Client: The target is MraZ, a transcriptional regulator from Thermus thermophilus: MPFGEYQYSLDDKGRVVIPAPFRDFVEDGLVLTRGMEGCLYVFPLDRWKKIEEQLVNLPLTDAEARAFVRFFYSGAHKTRMDSASRVLIPPPLRLFAGLKEGGEVVIAGAPGRLEIWSQERWWKAIEEVLAKPPAPEALKGLVG

The starting design is a 67-residue minibinder: GEAERIEAVMKYLNFFVEMDGGGDDELRVVRDLAENDPDELRRLAESVKANPQLARALVAFLRRRAQ

Predicted complex (target, then binder):
């Protein structure tokens, strides 16, 4: 399970270096897609296969499920690290995540994935946690 | 039918389990809920559908229940 955060730059061609601690996690290839928090999610191919299996079986008559599938699946970009351990981020995903050439990015581990954030959005998300405490009993509605 | 609707709800929750790095233990809890308490399964799915950011909390809840 990947953990930690690392700061890098997006180069002038839209590439970012994958931190050394994360390279084994994605060494056989990866999928970039849109993250729910305005970041990018990075999945290793074997994890993405499992995610795809669930997406194929979602009910198409449910408009929320269709929108959700569209959000993740239509934005997905399968790729791999180059010989310098860099990944090219396609322009539409850069635009979605607010990533600019020469700009600073944060690459963070999360359960089952990596996340790629603009530095600005990373710190804004942290500020929001500090300014707005989580709803305390949010999970009790899930237990019923 | 109803069985197909429950299976669809189960698959929806399984998607969030897989996205948040869950495994067989969490998937087993989802299946057990589908068989033994489909109303709770449905409520969990509706909560995550209304607020997808609860997916991590859902996976943590399922992991705890697998203990």
């Amino acid at each position: 399970m990947p953990f930690g955060e690392y700061q890098y730059s997006l180069d002038d061609k839209g590439r970012v270096v994958i931190p050394a601690p994360f390279r084994d996690f994605v060494e056989d290839g990866l999928v970039l897609t849109r993250g729910m928090e305005g970041c990018l999610y990075v999945f290793p191919l074997d994890r993405w296969k499992k995610i795809e299996e669930q997406l194929v079986n979602l009910p198409l008559t449910d408009a929320e499920a269709r929108a959700f599938v569209r959000f993740f699946y239509s934005g997905a970009h399968k790729t791999r690290m180059d010989s310098a351990s860099r990944v090219l981020i396609p322009p539409p995903l850069r635009l979605f995540a607010g990533l600019k050439e020469g700009g600073e990015v944060v690459i963070a581990g999360a359960p089952g994935r990596l996340e790629i954030w603009s530095q600005e959005r990373w710190w804004k998300a942290i500020e929001e946690v500090l300014a707005k405490p989580p709803a305390p009993e949010a999970l009790k509605g899930l237990v019923g | 039918g109803e069985a197909e609707r429950i299976e669809a709800v189960m698959k929806y929750l399984n998607f969030f389990v897989e996205m948040d790095g869950g495994g067989d233990d969490e998937l087993r809890v989802v299946r057990d809920l589908a068989e033994n308490d489909p109303d709770e399964l449905r409520r969990l799915a509706e909560s995550v559908k209304a607020n997808p950011q609860l997916a991590r909390a859902l996976v943590a809840f399922l992991r705890r229940r697998a203990q």

Where do they meet?

Consultant: The binder's first helix lies along a hydrophobic patch that includes the target's M36, Y41, I51, L55, F68 and F72, bordered by its positively charged R47, K50 and R113. All structures and changes in binding here are predictions, not measurements.

Client: The first round combines M19I, D20Q and E40Q. How would you describe their impact on binding?

Consultant: Positive, most likely. In the first helix, I19 keeps the target's Y41 and F72 and trades M36 and F43 for F68. Q20 hydrogen-bonds to the target's R113, replacing a salt bridge, while Q40 in the third helix only grazes the target. No single substitution can take the credit, and all three enter the parent sequence, on which the next round builds.

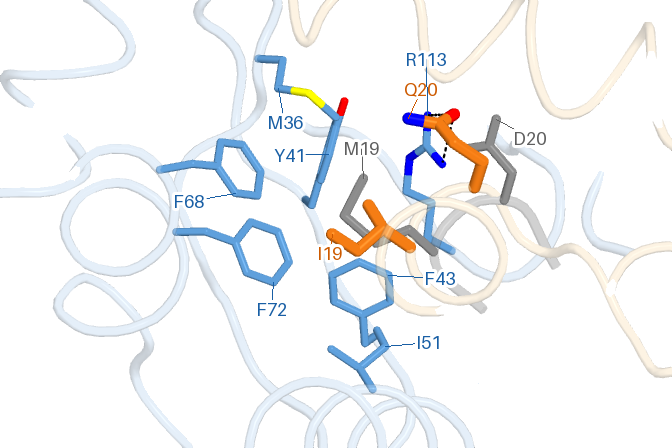
M19I and D20Q, with old side chains gray, new ones orange, and target residues including Y41, F68, F72 and R113 blue. Here and below, any dashes link polar atoms that lie close in one sampled model; only those that persist from model to model count as bonds in the text.

Client: Would you tag the S47M variant better, worse or a tie?

Consultant: A predicted tie. This third-helix serine just brushes the target's L142, whereas methionine rests against A138 and L139. The added packing brings no evident benefit, so S47 stays.

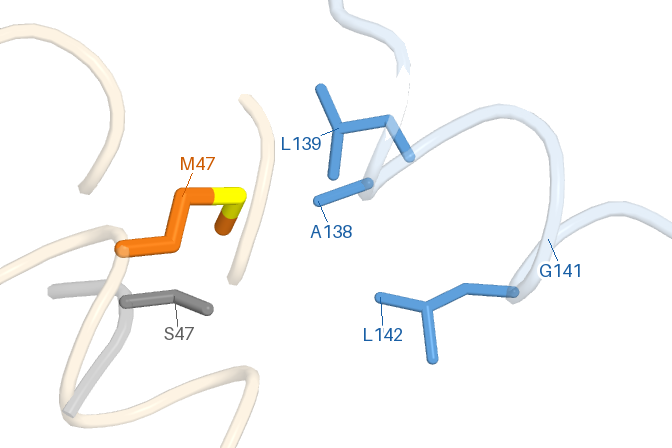
S47M beside the target's A138, L139 and L142.

Client: Does R43E make this a better binder?

Consultant: No, it's predicted to be no different. Arginine, also in the third helix, only skims the target's L142 and G144, and glutamate finds no lasting partner. The position seems too peripheral for charge reversal to matter, and R43 remains.

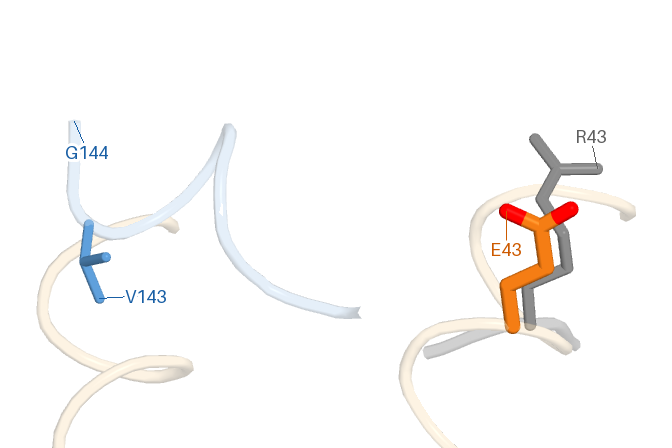
R43E near the target's V143 and G144.

Client: What does I19Y do to binding?

Consultant: It slightly weakens predicted binding. Tyrosine gives up the target's F68 but reaches M36, F43 and I51, and hydrogen-bonds to T33 and the backbone of R34. Elsewhere, binder K49 loses its salt bridge to target D62. Accommodating the ring may cost more than it earns, so I19 stays.

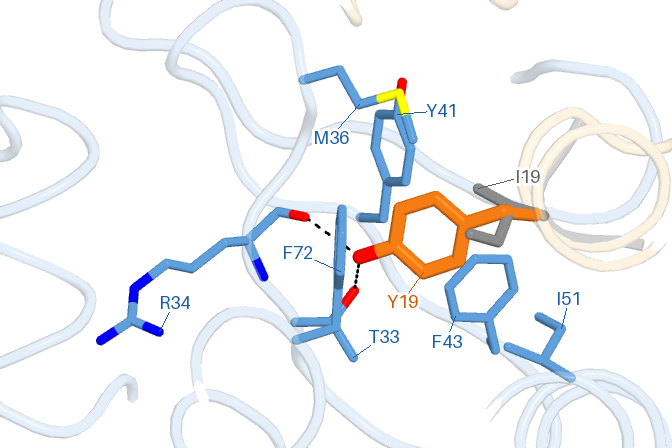
I19Y among the target's T33, R34, M36, Y41 and F43.

Client: What is the impact of Q20D, L54G and A57M together?

Consultant: Negative, most likely. In the parent sequence, Q20 hydrogen-bonds to the target's R113, and the fourth helix's L54 and A57 lightly touch the target around L142. The variant has no reliably modelled placement, so its contacts can't explain the result. Glycine might destabilize that helix, but its effect isn't isolated, and none is kept.

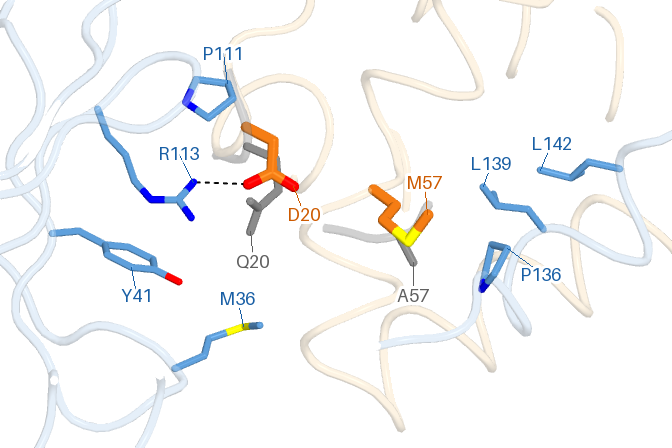
Q20D and A57M with the target's Y41, R113, L139 and L142.

Client: Better, worse or a tie for E18D?

Consultant: Worse, by prediction. Glutamate in the first helix forms a salt bridge with the target's R47 and lies against I51 and Q54. With aspartate, the binder's position is uncertain. The charge is unchanged, so the shorter chain plausibly lacks the reach or nonpolar surface needed here. It is dropped.

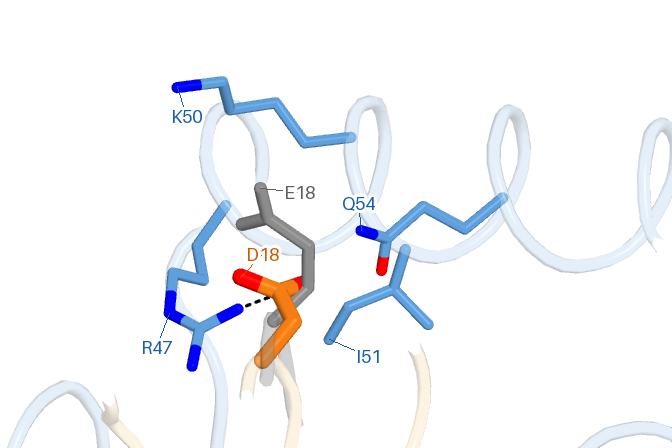
E18D beside the target's R47, K50, I51 and Q54.

Client: Does Q20M improve the binder?

Consultant: Yes, it's predicted to. Glutamine's hydrogen bond to the target's R113 gives way to packing against M36 and Y41. A flexible, nonpolar side chain apparently gains more from that surface than a polar one does from the arginine. M20 joins the parent sequence.

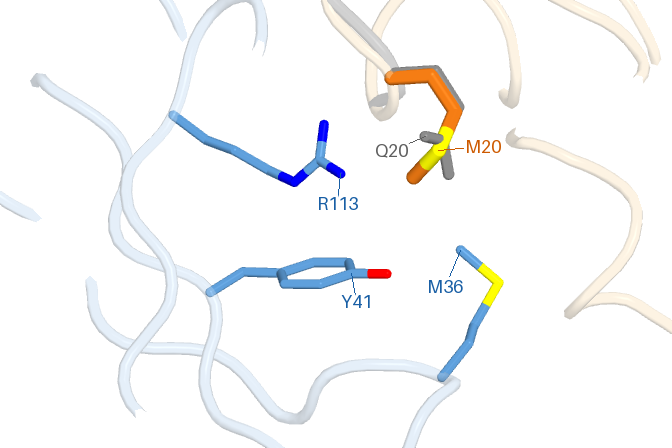
Q20M with the target's M36, Y41 and R113.

Client: What does F16L do to binding?

Consultant: Nothing notable; predicted binding holds steady. Both side chains reach from the first helix to the target's F68, suggesting that this hydrophobic contact needs no aromatic ring. F16 stays.

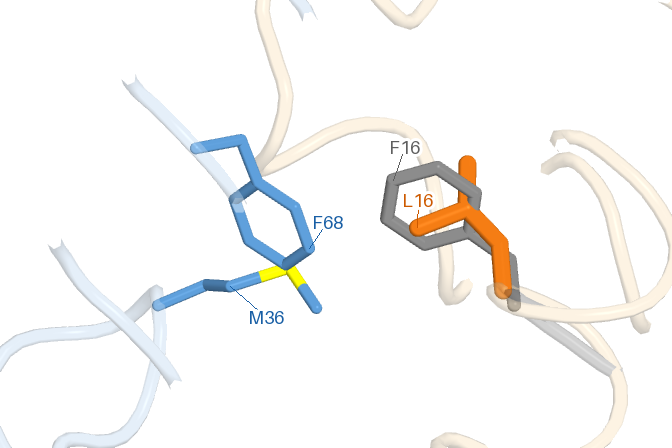
F16L beside the target's M36 and F68.

Client: How would you describe the impact of F16Y?

Consultant: Negative, most likely. Tyrosine still meets the target's F68 and adds M36. Since phenylalanine and leucine both suit the position, the likely cost is placing a hydroxyl in nonpolar surroundings. F16 stays again.

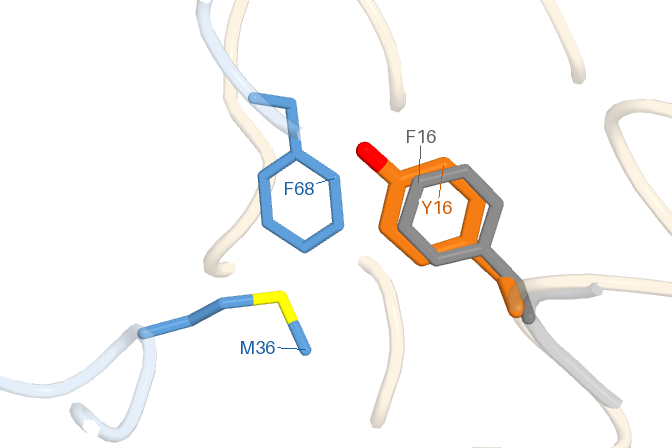
F16Y beside the target's M36 and F68.

Client: Which tag fits E18L: better, worse or tie?

Consultant: Better, by a large predicted margin. Leucine gives up the salt bridge to the target's R47 but keeps the backbone hydrogen bond to it, along with packing against K50, I51 and Q54. Binder N14 also gains a hydrogen bond to target Q54. Despite the nearby charges, this spot seems to reward covering I51 and the carbon stems of its neighbors. L18 enters the parent sequence.

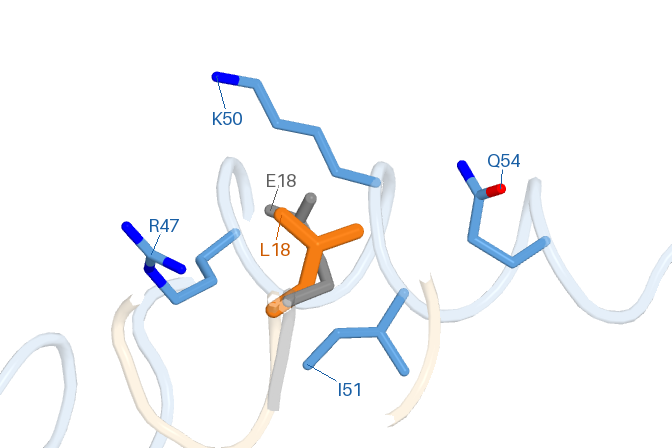
E18L among the target's R47, K50, I51 and Q54.

Client: Does A8V make it a better binder?

Consultant: No, it's expected to be much the same. Early in the first helix, alanine touches the target's P59, and valine adds L58. That extra contact apparently matters little, so A8 remains.

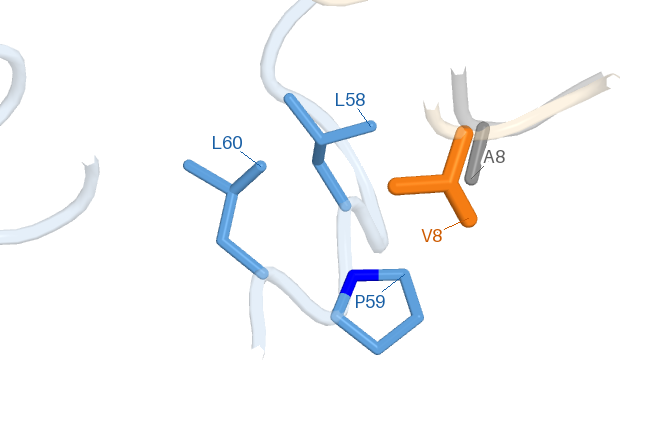
A8V near the target's L58, P59 and L60.

Client: What does a round with K11L, L18D and Q53L do to binding?

Consultant: It greatly weakens predicted binding. D18 restores the salt bridge to the target's R47 but loses K50 and I51. L11 in the first helix and L53 in the fourth make packing contacts, but forfeit hydrogen bonds to the target backbone at V56 and M36, respectively. The earlier E18D result makes aspartate a suspect, though the blame can't be separated. None is kept.

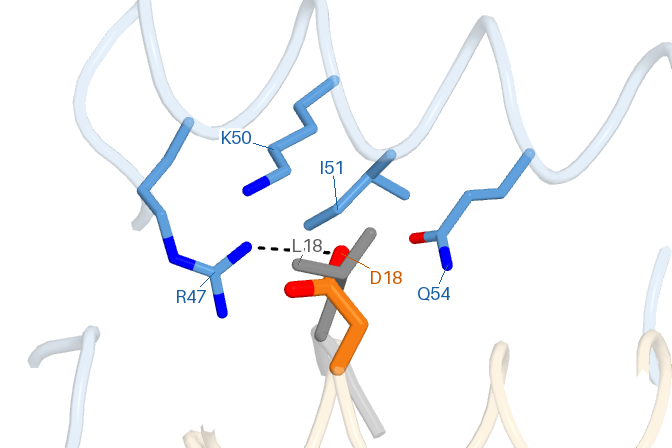
L18D with the target's R47, K50, I51 and Q54.

Client: What impact do G1S, I19M and M20D have together?

Consultant: Strongly negative, most likely. The binder's first residue has no stable target contact either way, and M19 keeps the target's Y41 and F72 while adding F43. D20 abandons M36 and Y41 for a salt bridge with R113. That lost packing is a plausible cause, consistent with Q20M, but it isn't isolated. The parent sequence stands.

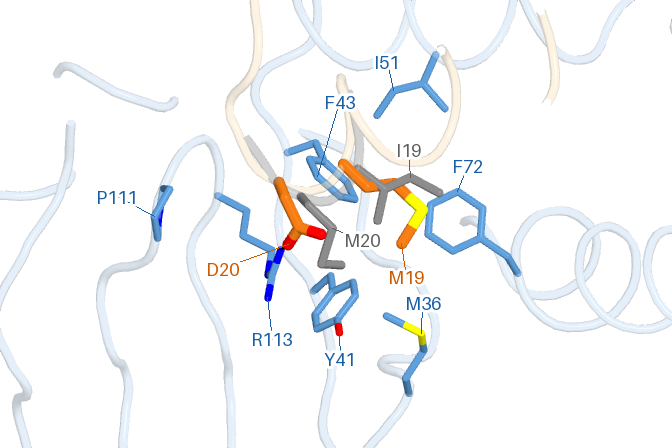
I19M and M20D among the target's M36, Y41, F43, F72 and R113.

Client: Is F15W better, worse or a tie?

Consultant: Far worse, as modelled. Phenylalanine projects from the first helix into the target's I51, L55, F68, V69 and F72. Tryptophan keeps these and adds Q54, but binder I19 and M20 both lose target Y41. The larger ring may push its neighbors out of place, and F15 stays.

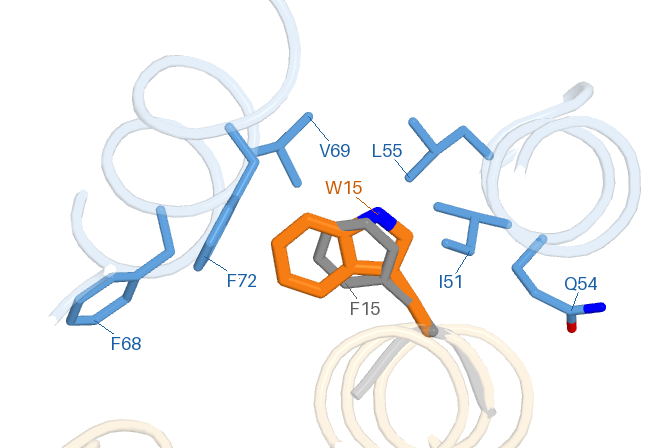
F15W among the target's I51, L55, F68, V69 and F72.

Client: Does F15I give a better binder?

Consultant: No, it's predicted to be no different. Isoleucine meets only the target's Q54 and L55, while binder I19 picks up target F43 and F68. That neighbor may compensate for the smaller side chain. The parent sequence keeps F15.

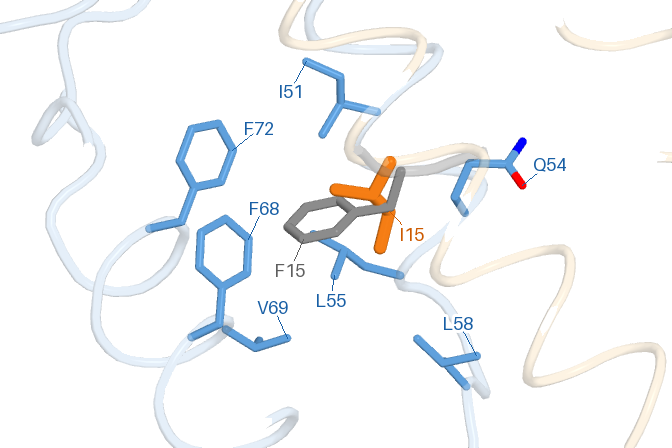
F15I with the target's Q54, L55, F68 and F72.

Client: What does K11W do to binding?

Consultant: It sharply weakens predicted binding. Lysine hydrogen-bonds to the target's V56 backbone and leans on L58. Tryptophan bonds to Q54 instead and spreads across L55, L58, P59, A65, F68 and V69, while the binder's A8, N14 and F15 each lose contact with a partner. The bulky ring may shift how the helix sits, and it isn't kept.

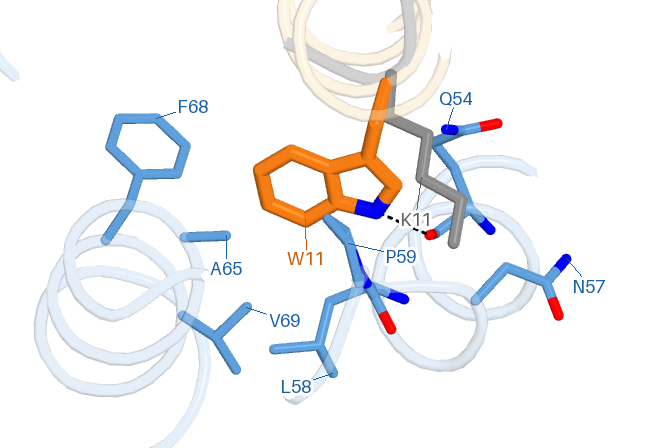
K11W, with the old binder laid onto the new pose, near the target's Q54, L58, P59 and F68.

Client: Which design comes out best overall?

Consultant: The one carrying E18L, M19I, D20M and E40Q. It has a confidently modelled interface and is predicted to bind far better than the starting design: GEAERIEAVMKYLNFFVLIMGGGDDELRVVRDLAENDPDQLRRLAESVKANPQLARALVAFLRRRAQ

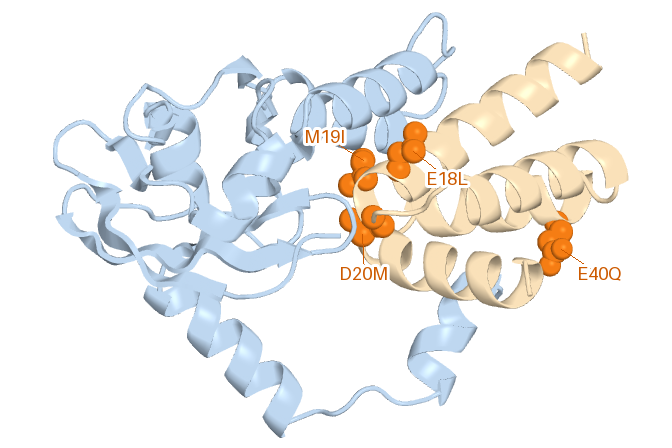
The whole final complex, with the target pale blue, the binder pale orange and side chains that differ from the start as orange spheres.

Client: So what does this target want from a binder?

Consultant: The predictions favor a first helix with a nonpolar face of moderately sized side chains. That means leucine at 18 against the target's K50 and I51, and methionine at 20 against its M36 and Y41. Isoleucine at 19 fits against the target's Y41 and F72, though its advantage over methionine is never isolated. Binder position 15 accepts phenylalanine or isoleucine, 16 accepts phenylalanine or leucine, and 11 does best with lysine among the residues tried. The substitutions at 8, 43 and 47 change little.

They disfavor tryptophan at 11 or 15, tyrosine at 16 and, mildly, at 19, and acidic residues at 18 and probably 20. The target's arginines invite salt bridges, but covering the hydrophobic surface beside them appears to count for more.